# Tuning a helical minibinder against the acetylase RimI

The target was RimI from Arachidicoccus, an enzyme that acetylates ribosomal protein S18. The site was a largely helical surface, bordered by loops and strand residues, that offered aromatic, aliphatic and positively charged side chains.

Target sequence: MTTIRTATLKDLDAIHQIETESFPQAEAASYERLLARLQVFADHFWVMEMDDTIKDEPVIAGFINGMVTGLDKIEDQMFENASLHDNKGEWQSVFGLAVSPAFRNRGIAAQLIYHLIADSTATAKTSITLTCKEHLVKYYQKFGFRDAGISQSNHGGAVWHDMQLRL

Starting binder, 82 residues: MSELERIAERLGDDAAEAMLVLELYARQGNPSVRESFRKGMREFIEDLERELEQAKRDGIPPEAARELEEGIEELKEALARL

Backbone model:
């Protein structure tokens, strides 16, 4: 059985492990940054929970998160400062989408993205914004995101594309 | 695994995930994003077709090509029904 739900502080260790396994050290959010996000915008932090029949307890297979903002593009300070979250903003961002290696190739990333899109529509956001590396532009395009070009963000020292989905 | 086998596998994985996305959208509906989604998915399918044509010129097995062609046609039909 699989369930997408908002994260709680009990999920933090699992989220951090997946974050570390999924992103280069220069790009991955620290434990402290993930804690801050959960304290400030857990209602915009979603996890895929799955039953693990071997351990007889649920496990976290993946997550997607991002703050709400009044800005139409992600800026580097948003990754580091969860208090920039603005509940009244019209834009949903995505800071990270990650699936544990043990659960890849089961459509979990697609389900998490679609869940965030559905939530953003239901909560009257006007748009979603994210950044991604060039090789992922086509991945996000299949969900309706458009490539808005090279981002001003240089998070982790990388080159990013701004991707936007108008809701 | 050879380079050609790896390419064919990636194209198959891309088609399978695209079908999952189409099924999620069809099941749950999201009218506000419908046109953006159609455009993005159409462009993605067109890219898959171009990549398949190149892979065929590069010599992938005919059975793999046929399976990929069938998968792409299923994507087009599913998109048309949205």
């Amino acid at each position: 059985m699989t369930t997408i739900r908002t994260a709680t502080l009990k999920d933090l260790d699992a989220i951090h492990q997946i974050e570390t396994e999924s992103f280069p050290q220069a790009e991955a959010a620290s434990y402290e940054r993930l804690l801050a996000r959960l304290q400030v915008f857990a209602d915009h932090f979603w996890v895929m929970e799955m039953d693990d029949t071997i351990k007889d307890e649920p496990v976290i297979a993946g997550f997607i998160n991002g703050m709400v903002t009044g800005l139409d593009k992600i800026e580097d300070q948003m990754f580091e400062n969860a208090s920039l979250h603005d509940n009244k903003g019209e834009w949903q961002s995505v800071f990270g989408l990650a699936v544990s290696p043990a659960f890849r190739n089961r459509g979990i990333a697609a389900q998490l993205i679609y869940h965030l899109i559905a939530d953003s529509t239901a909560t009257a956001k006007t748009s979603i914004t994210l950044t991604c590396k060039e090789h992922l532009v086509k991945y996000y395009q299949k969900f309706g995101f458009r490539d808005a070009g090279i981002s001003q963000s240089n998070h982790g020292g990388a080159v990013w594309h701004d991707m936007q989905l108008r809701l | 695994m050879s380079e050609l086998e790896r390419i064919a596998e990636r194209l198959g994985d891309d088609a399978a995930e695209a079908m999952l996305v189409l099924e999620l959208y069809a099941r749950q509906g999201n009218p506000s994003v419908r046109e953006s989604f159609r455009k993005g998915m159409r462009e993605f399918i067109e890219d898959l077709e171009r990549e398949l044509e190149q892979a065929k010129r590069d010599g992938i097995p005919p059975e793999a090509a046929r399976e990929l062609e069938e998968g792409i046609e299923e994507l087009k039909e599913a998109l048309a029904r949205l």

All structures and binding effects here came from computation, and none was measured. Every mutation was in the binder, and each mutant was built on and compared with the best design so far, called the working design.

## Mutant 1

Changing glutamine 28 to phenylalanine, glycine 29 to leucine and serine 36 to leucine was predicted to be strongly deleterious. No reliable binding pose emerged. Gln28, ending helix 1, had rested on target Tyr114, which also hydrogen-bonded to the backbone of loop residue Gly29. Ser36, in helix 2, had grazed target Gly144, Leu165 and Arg166. The larger side chains may have crowded the site or strained the turn.

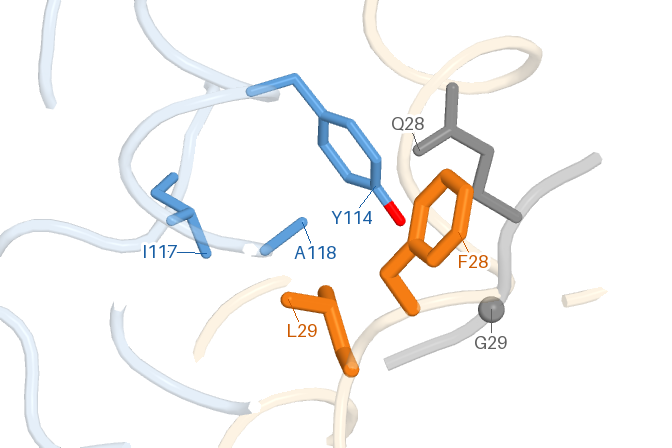
Glutamine 28 to phenylalanine and glycine 29 to leucine, overlaid on the earlier pose near target Tyr114, with old side chains gray, new ones orange and target residues blue. Throughout, dashed lines are the polar contacts of just the one model drawn; some don't hold up in repeat predictions, and the text doesn't count them.

## Mutant 2

Glutamate 17 to methionine, with asparagine 30 to glutamate, was also predicted to be strongly deleterious. Glu17, in helix 1, had lain against target Lys142, and Asn30, in the loop, had hydrogen-bonded to target Thr121. The mutant could not be placed with confidence, perhaps because it lost a negative charge beside the lysine.

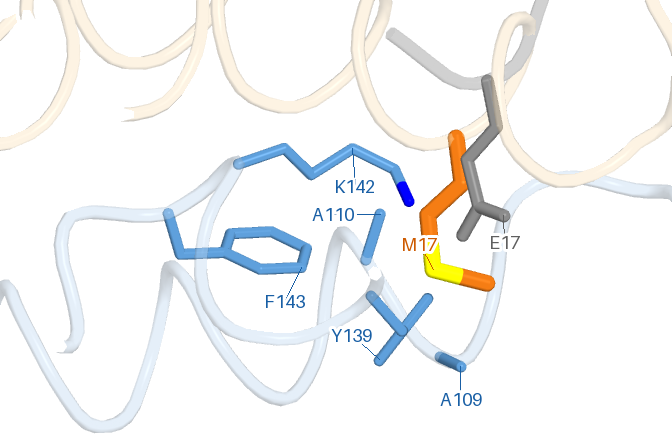
Glutamate 17 to methionine, overlaid on the earlier pose near target Tyr139, Lys142 and Phe143.

## Mutant 3

Aspartate 14 to glutamate and glutamine 28 to asparagine were together predicted to be beneficial. Position 14, in helix 1, had no consistent target contact either way, and the shorter Asn28 only brushed target Tyr114. These contacts did not explain the gain. This became the working design.

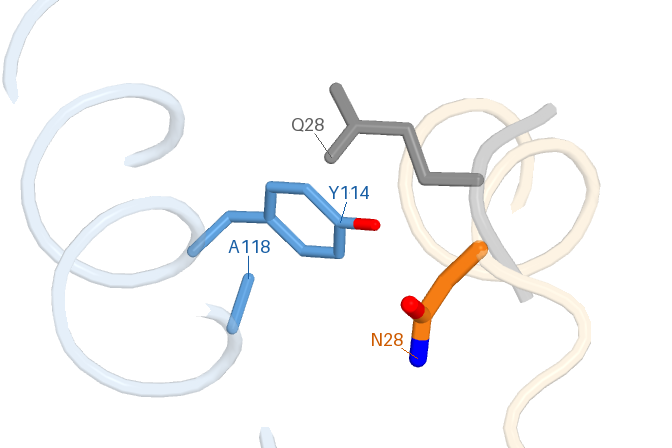
Glutamine 28 to asparagine, near target Tyr114 and Ala118.

## Mutant 4

Leucine 4 to glutamate, asparagine 30 to valine and glycine 71 to alanine were predicted to be strongly beneficial, and all were kept. Only position 30 touched the target, with valine resting on Thr121 as asparagine had. A small hydrophobic group plausibly suited that threonine and nearby target Ile117 and Ala118. Alanine might also have steadied helix 3, and glutamate the start of helix 1, so no single mutation could take the credit.

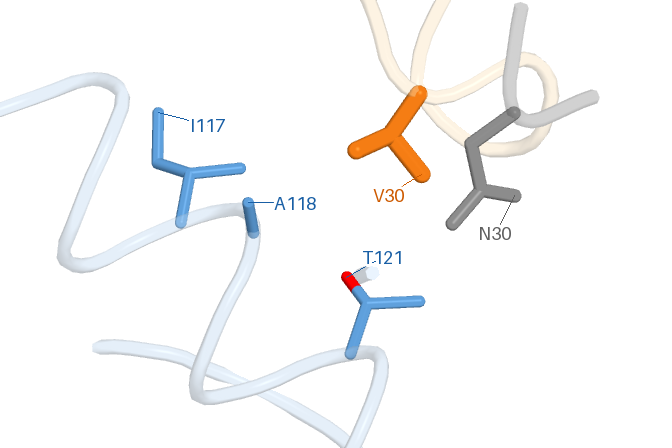
Asparagine 30 to valine, near target Ile117, Ala118 and Thr121.

## Mutant 5

Serine 32 to histidine plus phenylalanine 37 to glutamine came out deleterious in the prediction. His32 lost the loop serine's hydrogen bond to the backbone of target Leu167. In helix 2, Phe37 had covered target Lys142 and Phe143, whereas glutamine reached only Phe143. New contacts elsewhere apparently did not compensate.

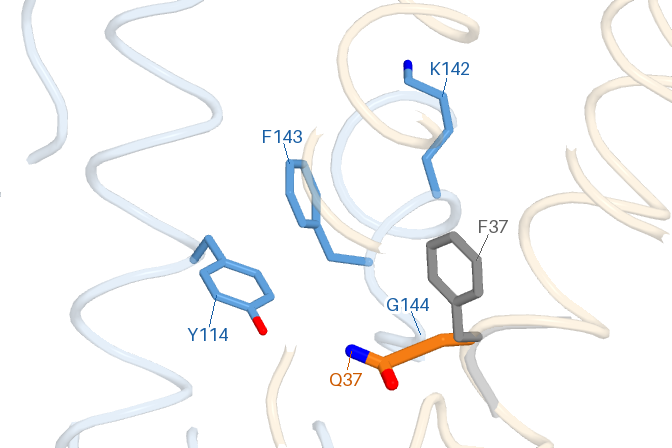
Phenylalanine 37 to glutamine, near target Lys142 and Phe143.

## Mutant 6

For valine 21 to aspartate with leucine 24 to histidine, the predicted effect was strongly deleterious. On helix 1, Val21 had nestled against target Tyr114, Lys142 and Phe143, and Leu24 against target Ala110, Gln111 and Tyr114. The binder now adopted another pose, with Asp21 salt-bridged to Lys142 and His24 on the target's Asn105–Gly107 loop. Polar groups were probably a poor match for the aromatic patch.

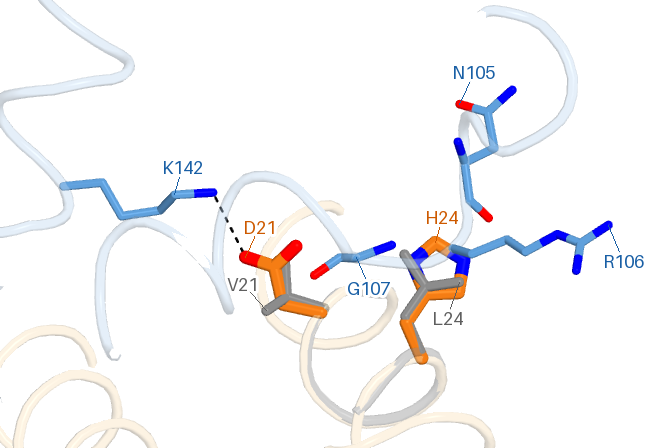
Leucine 24 to histidine and valine 21 to aspartate, with the old binder overlaid on the new pose, near target Asn105, Arg106, Gly107 and Lys142.

## Mutant 7

Alanine 18 to glutamate and leucine 20 to methionine were jointly predicted to be strongly deleterious. Both lay in helix 1, where Ala18 had skimmed target Lys142 and Leu20 had sat on target Gly107. No dependable pose remained. Glutamate might have been expected to suit the lysine, but perhaps lacked room.

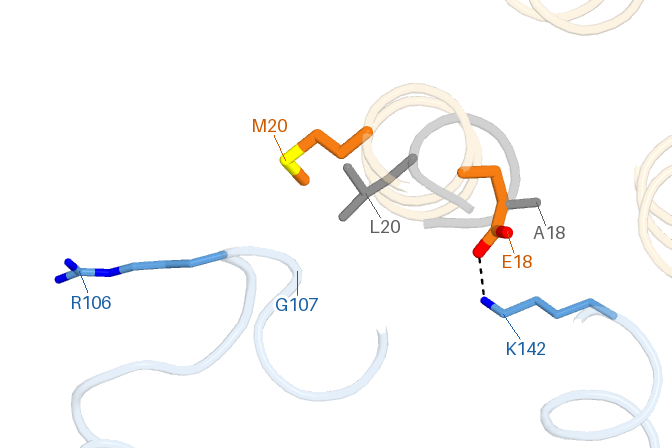
Leucine 20 to methionine and alanine 18 to glutamate, near target Arg106, Gly107 and Lys142.

## Mutant 8

Phenylalanine 37 to tryptophan, paired with methionine 41 to leucine, was predicted to be strongly deleterious. Leu41, in helix 2, kept methionine's contact with target Lys142. Trp37 left that lysine, leaned on target Tyr114 and Phe143, and hydrogen-bonded to the latter's backbone. Binder Leu24 and Tyr25 lost Tyr114, suggesting that the bigger ring displaced them.

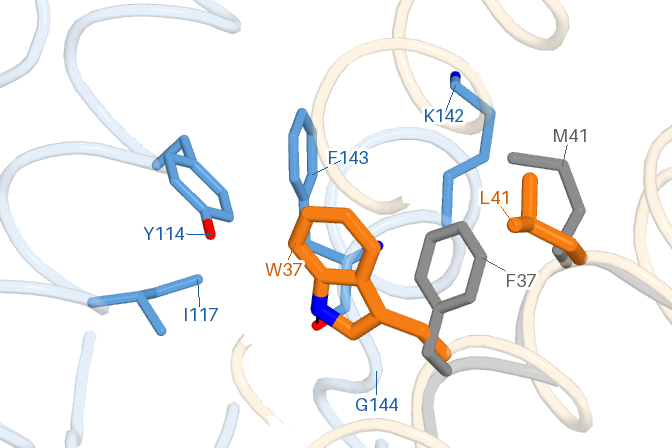
Phenylalanine 37 to tryptophan and methionine 41 to leucine, near target Tyr114, Lys142 and Phe143.

## Mutant 9

Combining serine 32 to histidine, valine 33 to isoleucine and aspartate 47 to glutamate was predicted to be deleterious. Position 33, in the loop, still lay on target Leu165 and Leu167, and position 47, in helix 2, on target Lys138. His32 touched target Thr121 and Leu167 but again gave up serine's hydrogen bond, a possible cost shared with mutant 5.

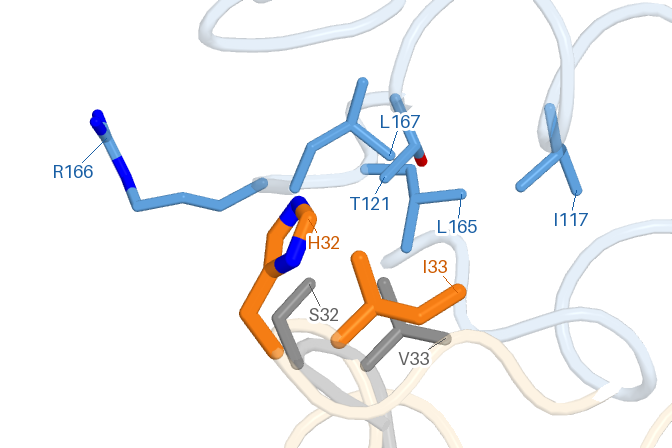
Valine 33 to isoleucine and serine 32 to histidine, near target Thr121, Leu165 and Leu167.

## Mutant 10

The prediction for phenylalanine 44 to tryptophan with aspartate 47 to isoleucine was strongly deleterious. Position 44, in helix 2, stayed against target Lys138 and Lys142, and position 47 against Lys138, but binder Phe37 lost Lys142. The larger ring may have disturbed the packing, while isoleucine removed a negative charge beside a lysine.

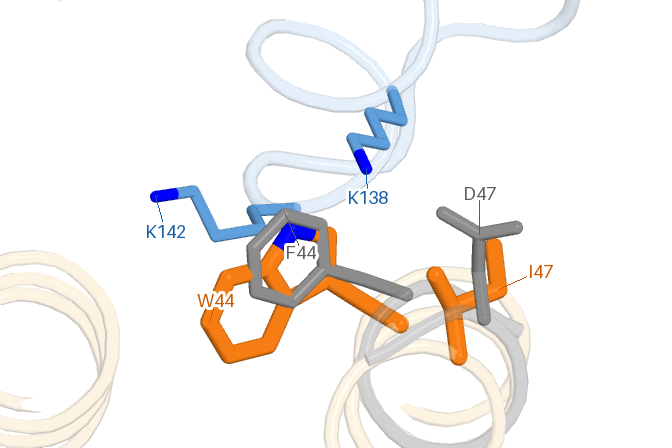
Phenylalanine 44 to tryptophan and aspartate 47 to isoleucine, near target Lys138 and Lys142.

## Mutant 11

Glycine 40 to tyrosine and glutamate 51 to glutamine, both in helix 2, were predicted to be strongly deleterious. The mutant found no convincing pose. Gly40 had passed close to target Gln141 and Lys142, probably leaving little space for a ring. Glutamine also could not maintain Glu51's salt bridge to target Lys138.

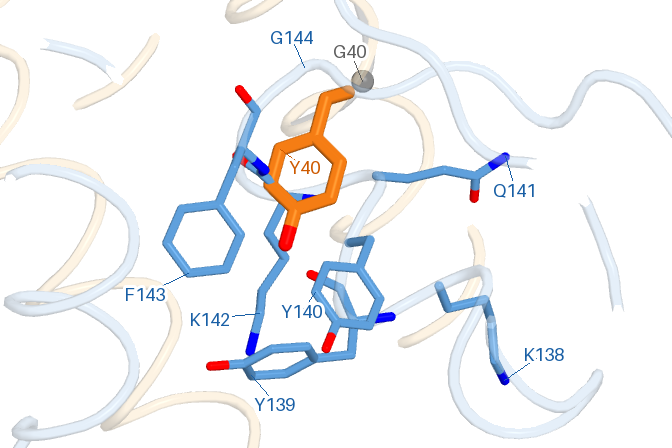
Glycine 40 to tyrosine, overlaid on the earlier pose near target Gln141 and Lys142.

## Mutant 12

Leucine 20 to valine with phenylalanine 37 to arginine gave a deleterious prediction. Val20 still met target Gly107. Arg37, however, abandoned target Lys142 and Phe143 for Leu165 and a hydrogen bond to the Arg166 backbone. Like glutamine and tryptophan, it failed to reproduce phenylalanine's fit against the lysine, which may have mattered each time.

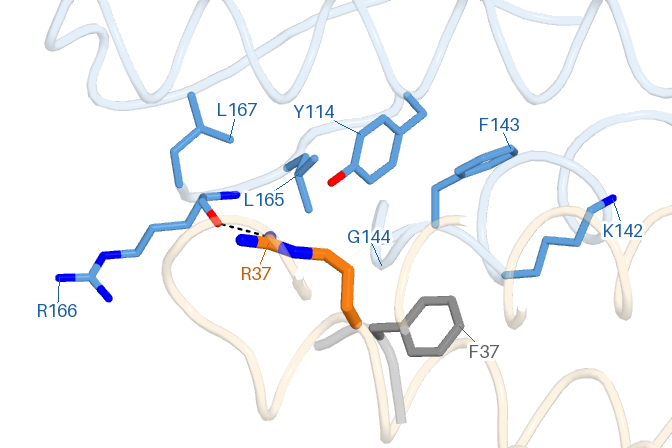
Phenylalanine 37 to arginine, near target Lys142, Phe143, Leu165 and Arg166.

## Mutant 13

Leucine 20 to arginine and glutamate 51 to lysine were predicted to be neutral, leaving the working design unchanged. Arg20 made only glancing contact with target Asn105 and Gly107. The salt bridge from position 51 to target Lys138 vanished, and binder Arg50 sat near that like charge. The bridge therefore seemed dispensable, pointing to Tyr40 as the likelier problem in mutant 11.

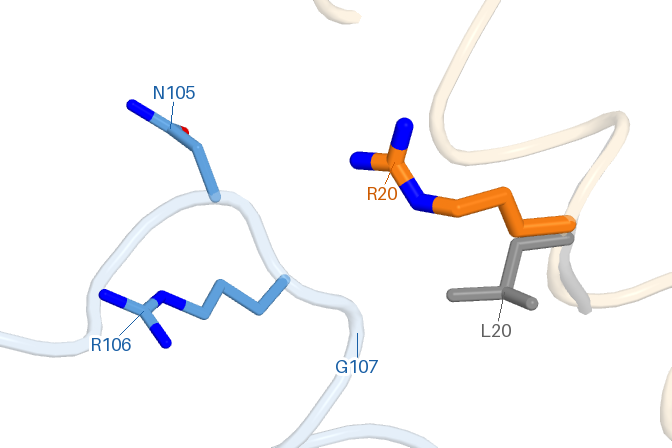
Leucine 20 to arginine, near target Asn105, Arg106 and Gly107.

## Mutant 14

Tyrosine 25 to leucine, glutamate 35 to arginine and phenylalanine 44 to arginine were predicted to be strongly deleterious. No pose could be trusted. Tyr25, in helix 1, had packed against target Tyr114, while Glu35, in helix 2, had no regular partner. Arginine at 44 would have put a positive charge beside target Lys138 and Lys142, a likely source of repulsion.

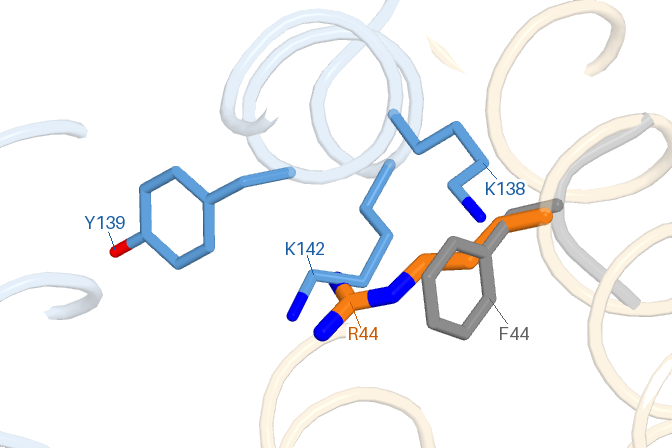
Phenylalanine 44 to arginine, overlaid on the earlier pose near target Lys138, Tyr139 and Lys142.

## Mutant 15

Glutamate 23 to phenylalanine together with lysine 39 to glutamate was predicted to be beneficial, and both were carried forward. Position 23, in helix 1, still had no lasting target contact. Glu39, in helix 2, now came just within reach of target Arg146, so the charge reversal may have helped. Binder Asn28 also settled onto target Tyr114, and Leu24 shifted from target Ala110 to Gly107.

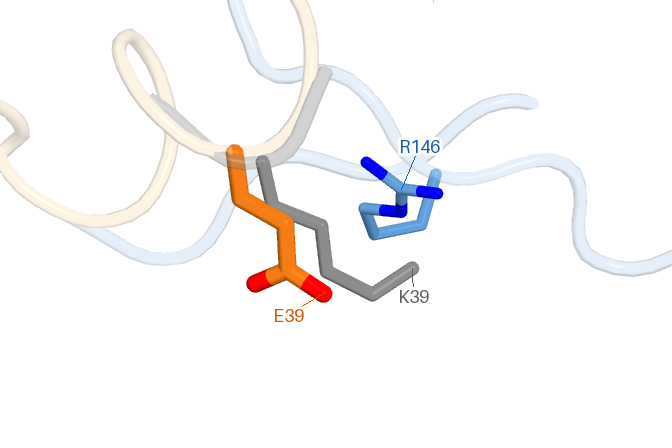
Lysine 39 to glutamate, near target Arg146.

## Mutant 16

Asparagine 28 to threonine plus aspartate 47 to asparagine was predicted to be deleterious. Thr28 only grazed target Tyr114, where asparagine had packed, and Asn47 stayed on the fringe of target Lys138 without aspartate's charge. Binder Leu24 also lost target Gly107, and Val33 lost target Ile117, suggesting a looser fit.

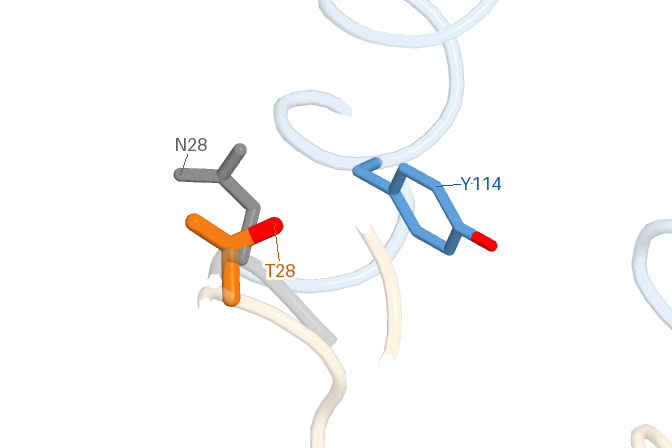
Asparagine 28 to threonine, near target Tyr114.

## Mutant 17

With tyrosine 25 to threonine and phenylalanine 44 to tryptophan, the prediction was strongly deleterious. No credible pose was found. Threonine was probably too small to replace Tyr25 against target Tyr114, and tryptophan may again have been too bulky beside target Lys138 and Lys142.

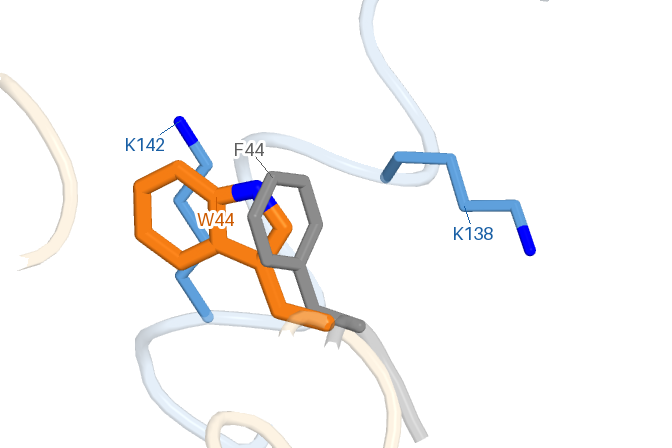
Phenylalanine 44 to tryptophan, overlaid on the earlier pose near target Lys138 and Lys142.

## What this target wanted

The best design was mutant 15, which also carried the mutations of mutants 3 and 4. Its interface was confidently modelled, and it was predicted to be far better than the start.

Final binder: MSEEERIAERLGDEAAEAMLVLFLYARNGVPSVRESFREGMREFIEDLERELEQAKRDGIPPEAARELEEAIEELKEALARL

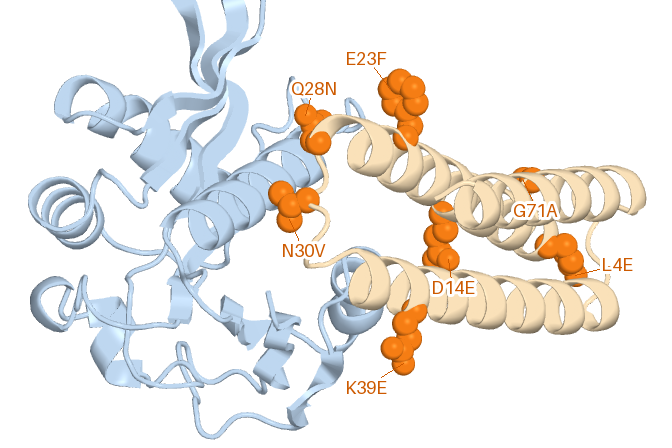
The final complex, with the target pale blue, the binder pale orange and side chains that differ from the start as orange spheres.

Because mutations came in groups, the preferences at individual positions remained inferences. The predictions favored a hydrophobic center, with binder Val21, Leu24, Tyr25 and Phe37 covering target Tyr114 and Phe143, and Met41 and Phe44 along target Lys142. Asparagine suited position 28. In the loop, they favored small hydrophobic residues, with Val30 near target Ala118 and Val33 on target Ile117, Leu165 and Leu167, alongside serine at 32.

Around the rim, the favored design placed Glu14 and Glu51 by target Lys138, Glu17 by Lys142 and Glu39 near Arg146, although Glu51 appeared replaceable. The predictions argued against polar residues at 21 and 24, bulk at glycines 29 and 40, losing the ring at 25, and replacing either Phe37 or Phe44, even with tryptophan.